# Designing a minibinder for an apicomplexan 20 kDa chaperonin

The target is the chloroplastic 20 kDa chaperonin from Apicomplexa, possibly just one domain of it. Its binding site combines an exposed strand edge with hydrophobic loops bordered by charged side chains.

Target sequence: MAANAASKFIPLLDRVLVQKIAVPTKTKSGLFLPDSAQKNISAHMAKVLAVGKGRPNMKTGEFIPPCVQVGQTVVVPEYGGMKVVIDEQEMQVFRSDDLIAIVQE

The starting binder has 72 residues and meets the target through a short N-terminal strand and its first and third helices.

Starting design: GIIISKREFIEINRQFNDLLERLLKASPKEQKRLIRKAERRLKKQYNPAAFEFARYLLRIIKEDLEELRRSS

Backbone model:
């Protein structure tokens, strides 16, 4: 369901459903992350679970899709977003413009 | 945070996407009517926790419609 839910599971407009991920004290390369970096950036990393259609152009009716895709990892702000518990899993809804960054692998 | 089942989350989101498509084509007066009608229906249809998610989406729609008019 979740993996193939894009057509059935569409956040409203430019909203994005995310789920925060656990962040290790070390990077994938094994380097240690300082505590301040974890609290400010890596502690707020989340996986994109669903993406809305985007912002409509009121003149043409066409949607401008958000710049993020399902499966990407993003950095989210500490505040904002709507916290939702769905079947005992905590998730959040953010506006795409409020996402801080896309984390590349 | 809002506690909701996956079924309710998906269903409410779908209803609001359908509502939004209608709202984008409607006059401001008709938008008010459609939003009020949807709120009353959803309040009867869902328990308080699920309806709280619906209220959040109603707030979003109102704010987004206002913003879209300012930017167009």
């Amino acid at each position: 369901m979740a993996a193939n839910a894009a057509s059935k599971f569409i956040p409203l407009l430019d909203r994005v459903l995310v789920q925060k991920i656990a962040v290790p004290t070390k990077t994938k390369s094994g380097l240690f992350l300082p505590d301040s970096a974890q609290k400010n950036i890596s502690a707020h990393m989340a996986k994109v679970l669903a993406v809305g259609k985007g912002r409509p152009n009121m003149k043409t009716g066409e949607f401008i899709p958000p710049c993020v895709q399902v499966g990407q990892t993003v950095v989210v702000p500490e505040y904002g977003g709507m916290k939702v518990v769905i079947d005992e899993q905590e998730m959040q809804v953010f506006r795409s413009d409020d996402l801080i960054a896309i984390v590349q692998e | 945070g809002i506690i909701i089942s996956k079924r309710e989350f998906i269903e409410i989101n779908r209803q609001f996407n359908d509502l939004l498509e209608r709202l984008l084509k409607a006059s401001p007066k008709e938008q008010k009517r459609l939003i009020r009608k949807a709120e009353r229906r959803l309040k009867k249809q869902y328990n308080p926790a699920a309806f709280e998610f619906a209220r959040y989406l109603l707030r979003i729609i109102k704010e987004d419609l206002e913003e879209l008019r300012r930017s167009s």

All complexes here are modeled, and the binding outcomes are predicted from them rather than measured.

## The helices and the adjoining strand

The first mutation is D64F, and predicted affinity rises. In helix 3, the binder's Asp64 forms a salt bridge with target Arg15, but it also sits against Leu13 and near the like-charged Asp14. Phe64 gives up the bridge and nestles among target Leu13, Arg55 and Pro56. Better burial and relief from repulsion probably outweigh that loss and the contacts shed by binder Glu67 and Leu68. This variant becomes the current lead.

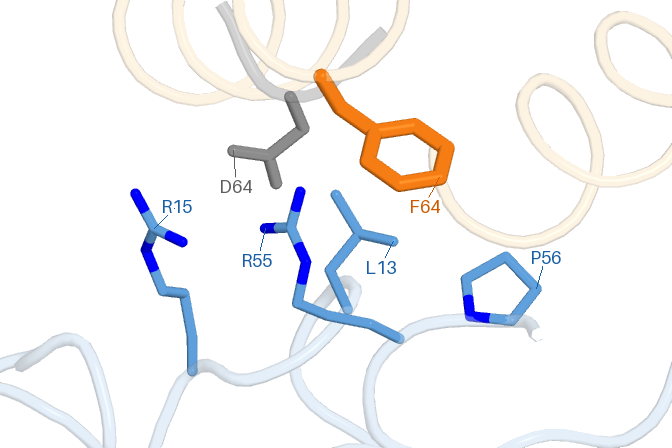
D64F beside target Leu13, Arg15, Arg55 and Pro56, with the old side chain gray, the new one orange and target residues blue. The close-ups each come from a single predicted structure, whose polar contacts are dashed; the discussion ignores those that don't recur across predictions.

With F16L and I61H together, predicted affinity falls sharply. Binder Phe16 and Ile61 converge on target Leu12 from different helices, and the variant cannot be placed reliably on the target. A polar histidine may suit that greasy spot poorly, but neither mutation is isolated.

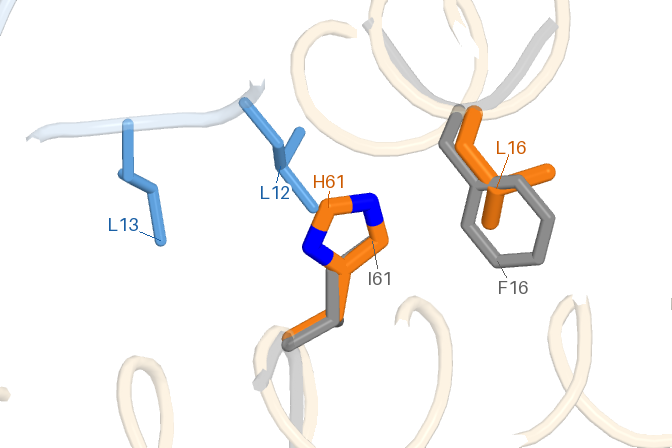
F16L and I61H near target Leu12 and Leu13, overlaid on the earlier pose.

Pairing I4Q with F16L also makes predicted affinity fall steeply. In the current lead, the Ile4 backbone hydrogen-bonds to target Val85 and Asp87. Again no dependable pose emerges. The shared F16L is a suspect, although each partner mutation could be harmful itself.

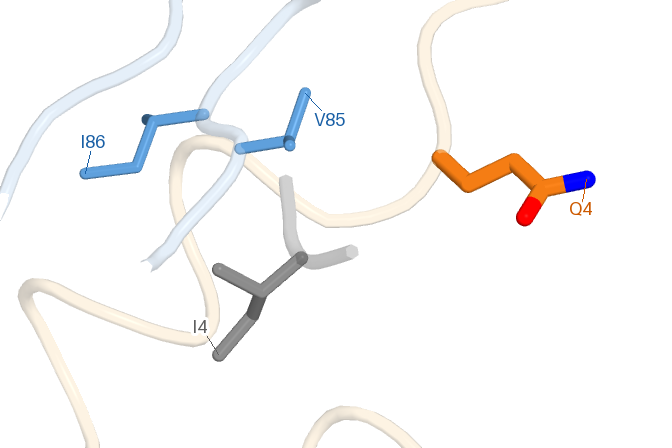
I4Q near target Val85 and Ile86, overlaid on the earlier pose.

K6Q leaves predicted affinity about level. At the start of helix 1, glutamine rests against target Ile86 and keeps the backbone hydrogen bond to Asp87, just as lysine does. The positive charge seems dispensable.

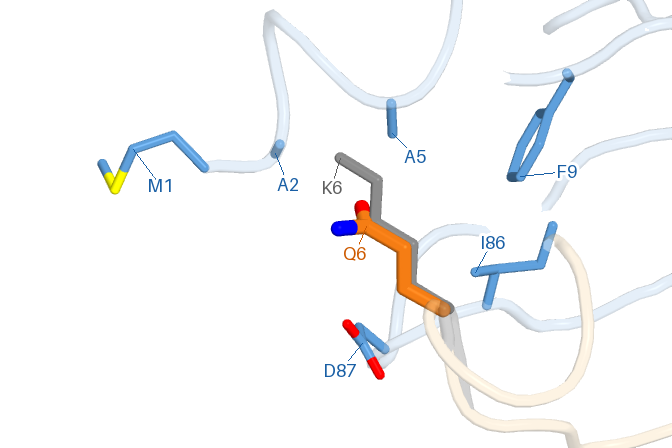
K6Q with target Phe9, Ile86 and Asp87.

Predicted affinity falls with N17Q. Binder Asn17 hydrogen-bonds to the backbone of target Ile10, and the longer glutamine reaches Pro11 as well. However, binder Leu20 and Ile60 lose touch with target Leu12, and binder Glu21 loses its salt bridge to target Lys53. The added bond may come at the expense of the surrounding fit.

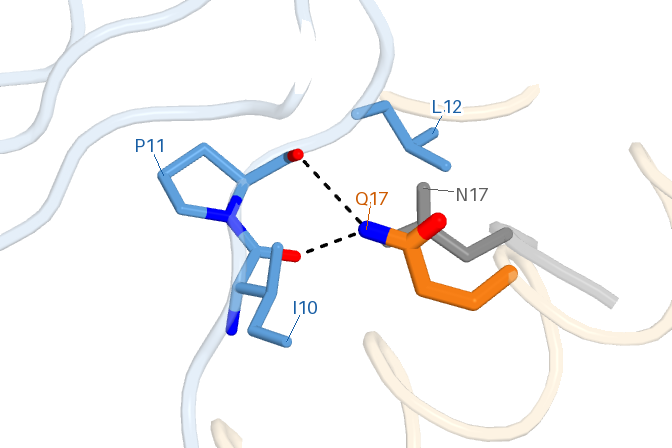
N17Q with target Ile10, Pro11 and Leu12.

I60M brings a large fall in predicted affinity. Binder Ile60 lies against target Leu12 and Arg15, whereas the methionine variant has no trustworthy pose to inspect. A compact, branched shape may matter here beyond hydrophobicity alone.

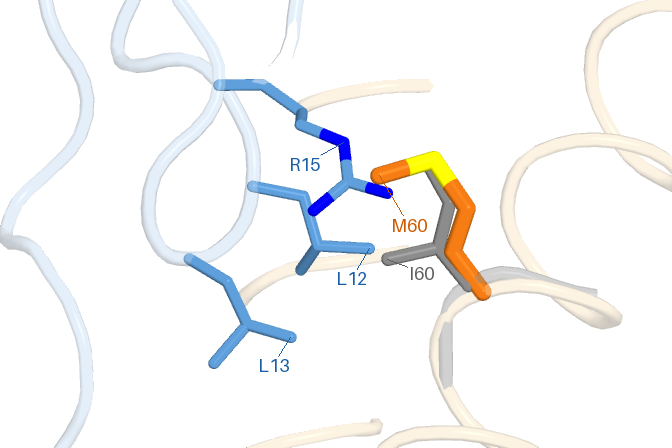
I60M near target Leu12, Leu13 and Arg15, overlaid on the earlier pose.

For L24Y, predicted affinity falls a long way. Binder Leu24 touches target Pro56 and Met58. Tyrosine retains only Pro56, and the binder's Glu21 salt bridge disappears. Its long ring and polar hydroxyl may fit this loop badly.

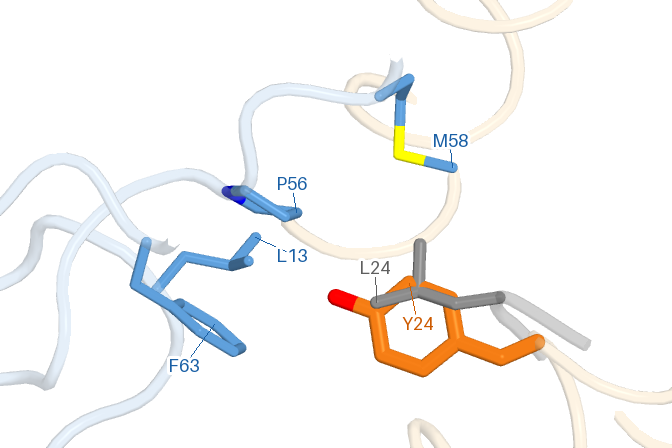
L24Y with target Leu13, Pro56, Met58 and Phe63.

## The strand's acidic neighbors and the helical face

K6L makes essentially no difference to predicted affinity. Leucine preserves the contact with target Ile86 and the backbone bond to Asp87, so a greasier side chain apparently adds nothing. The current lead still carries only D64F.

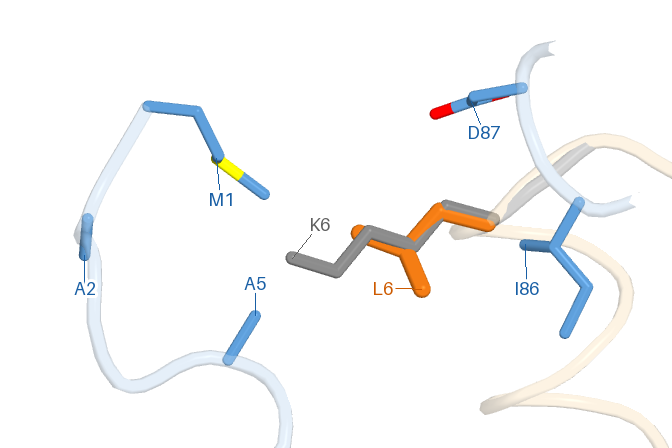
K6L with target Ile86 and Asp87.

When I3R and K6S are combined, predicted affinity rises. Binder Arg3 keeps isoleucine's contact with target Val85 and adds a salt bridge to Glu88. Binder Ser6 lets go of target Ile86 but supplements the backbone bond to Asp87 with a side-chain hydrogen bond. Both suit this acidic loop, and either could supply the gain. Both join the current lead.

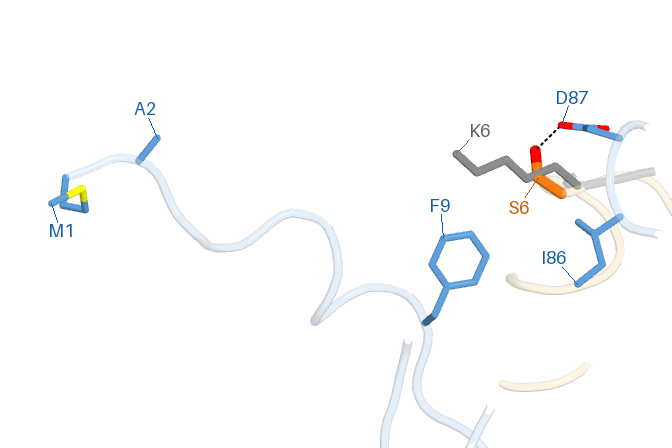
K6S with target Phe9, Ile86 and Asp87.

Predicted affinity falls heavily with L24F plus I60W. Binder Phe24 retains leucine's partners, target Pro56 and Met58. Binder Trp60 stays against target Arg15 but leaves Leu12 for Met82 and Val93. Given I60M, position 60 is a plausible cause, though the ring at position 24 may also hurt.

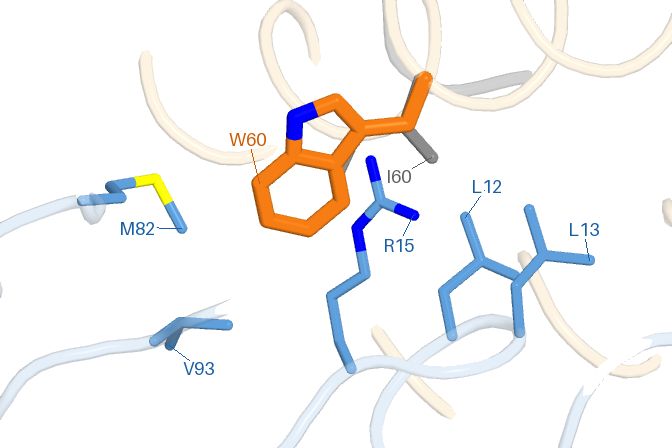
I60W with target Leu12, Arg15, Met82 and Val93.

S5T with N17D holds predicted affinity roughly steady. Binder position 5 only grazes target Ile86 and Asp87 either way. Binder Asp17, lacking asparagine's amide donor, loses the bond to target Ile10, while binder Asn13 gains one to the backbone of target Leu12, perhaps compensating. The binder's Glu21 bridge goes too, so its loss alone is unlikely to explain the earlier falls.

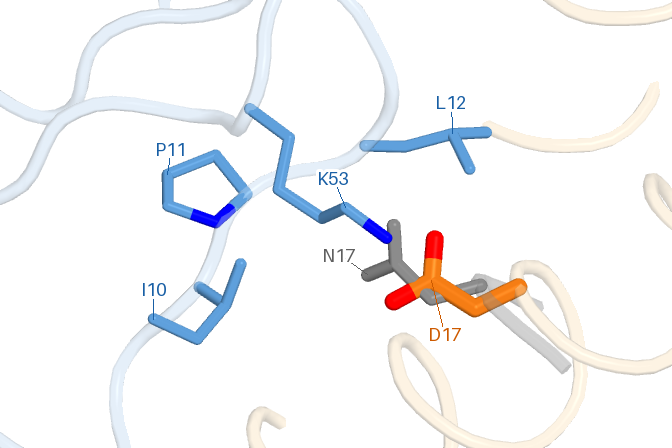
N17D with target Ile10, Pro11, Leu12 and Lys53.

Under G1A and L24K, predicted affinity falls. Binder Ala1 makes fuller contact with target Lys83 than glycine does. Binder Lys24 still meets target Pro56 and Met58 and adds a hydrogen bond to the Gly61 backbone. Meanwhile the binder's Glu21 bridge breaks and its Ile60 leaves target Leu12, suggesting that the helices sit less well.

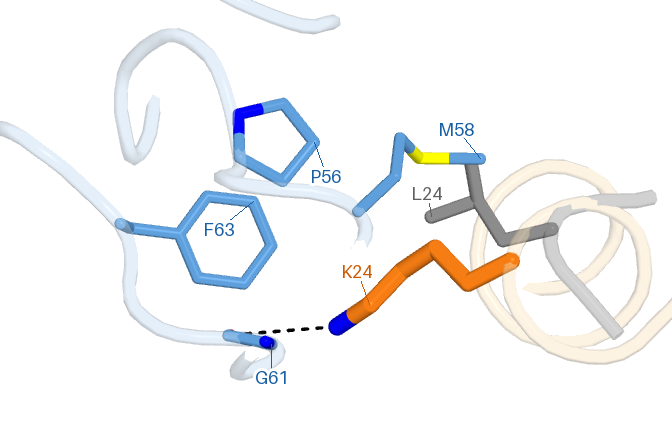
L24K with target Pro56, Met58, Gly61 and Phe63.

## The strand pairing and nearby hydrophobic patch

I4F causes predicted affinity to fall. Binder Ile4 pairs with the backbone of target Val85 and Asp87, but Phe4 has no stable target contact, and binder Ser6 loses its backbone bond as well. A side chain can matter even where the backbone does the binding: beta-branched isoleucine probably helps hold the strand in shape.

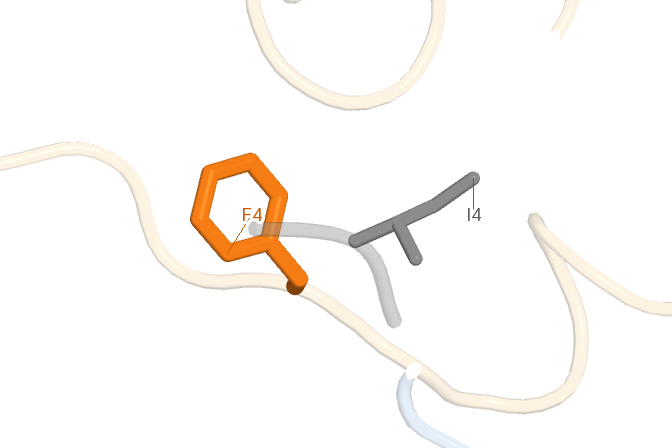
I4F, with the old binder overlaid on the new pose and no target residue near enough to draw.

Combining F9I and I60N produces a steep fall in predicted affinity. Binder Phe9 spans target Phe9, Leu17 and Ile86, and isoleucine no longer reaches Leu17. Binder Asn60 hydrogen-bonds to target Arg15 but abandons Leu12. Strand pairing at binder Ile4 is also lost. Reduced hydrophobic contact at either position could be responsible.

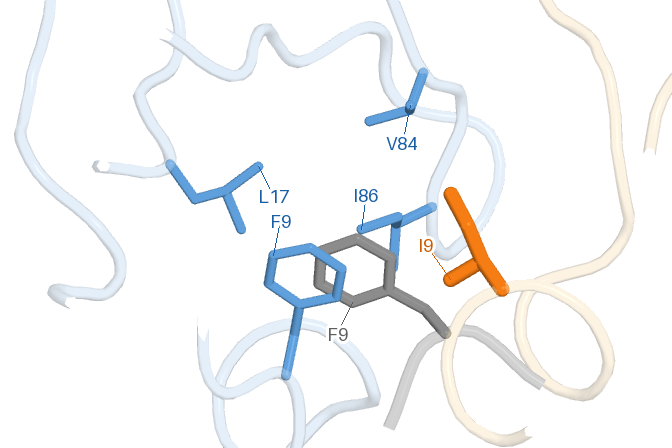
F9I with target Phe9, Leu17, Val84 and Ile86.

## Around the rim of the interface

With E67L, predicted affinity falls. Near the end of helix 3, binder Glu67 forms a salt bridge with target Arg55, which leucine merely brushes. The missing charge pair is the simplest explanation.

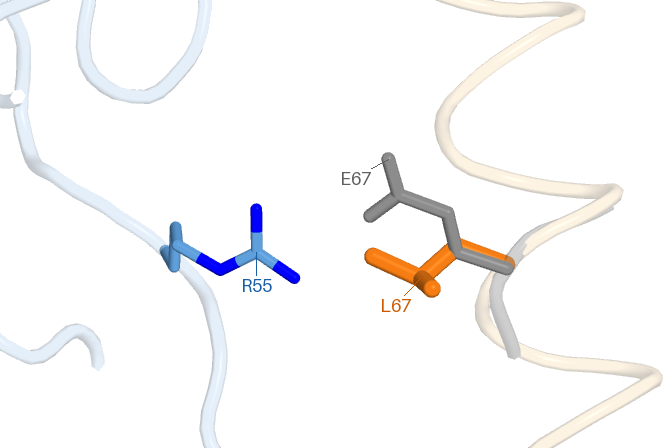
E67L with target Arg55.

Predicted affinity is little changed by R3N plus F16A. Binder Asn3 keeps target Val85 but loses the Glu88 bridge, and binder Ala16 still touches target Leu12. New contacts from binder Asn13 and Asn17 may compensate. Since alanine is tolerated here, losing the ring is not enough to explain the F16L variants.

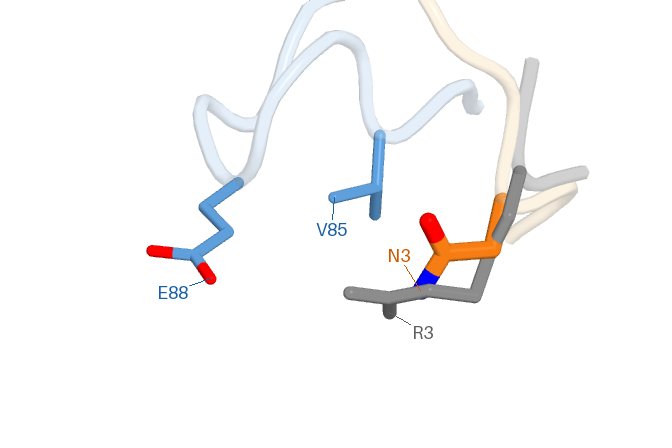
R3N with target Val85 and Glu88.

After F53L, predicted affinity stays about the same. Binder Phe53 leans on target Val84, while leucine makes no consistent contact, so that interaction seems to contribute little. The current lead stands.

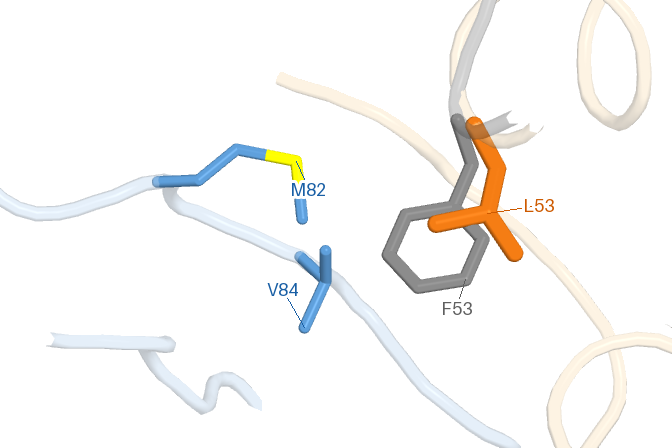
F53L with target Met82 and Val84.

With I10A, predicted affinity rises. The smaller side chain still touches target Phe9. Elsewhere, binder Phe9 gains target Val93 and binder Leu20 gains target Phe63. Trimming the side chain may let helix 1 settle more snugly, and the mutation is kept.

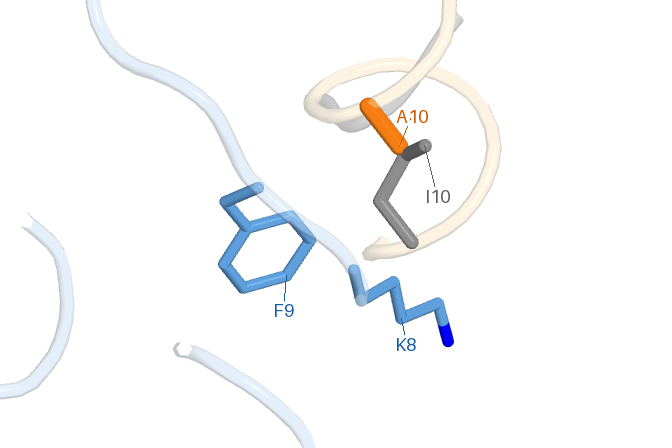
I10A with target Lys8 and Phe9.

## The whole interface

The best design carries I3R, K6S, I10A and D64F. Its predicted affinity is far above that of the starting design, and its interface is modeled with confidence.

Final design: GIRISSREFAEINRQFNDLLERLLKASPKEQKRLIRKAERRLKKQYNPAAFEFARYLLRIIKEFLEELRRSS

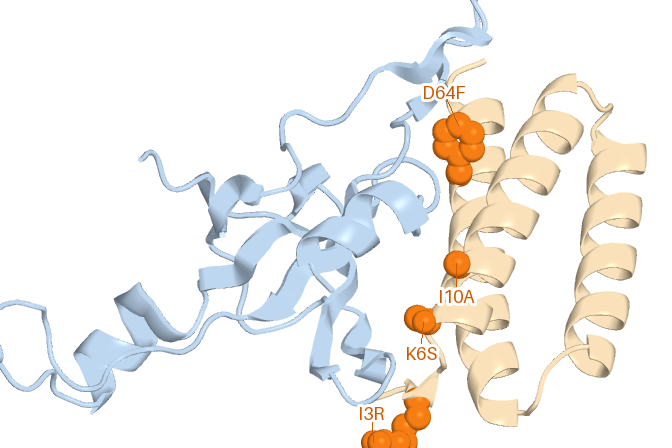
The final complex, with the target pale blue, the binder pale orange and side chains that differ from the start as orange spheres.

The predictions favor a binder whose Ile2 and Ile4 pair with the target backbone from Lys83 to Asp87. Beside that strand, Arg3 and Ser6 together complement target Glu88 and Asp87, though the arginine appears replaceable.

On the binder's helices, they favor Phe9 against the hydrophobic patch, a small residue at position 10, Leu24 against target Pro56 and Met58, and Ile60 within the aliphatic cluster around target Leu12. Binder position 64 does better with phenylalanine than aspartate, while position 67 benefits from an acid facing target Arg55.

The mutations to avoid are an aromatic at binder position 4, glutamine at 17, leucine at 67 and the replacements tried for Leu24 and Ile60. Every variant altering either of those two residues lowers predicted affinity, even when it adds contacts.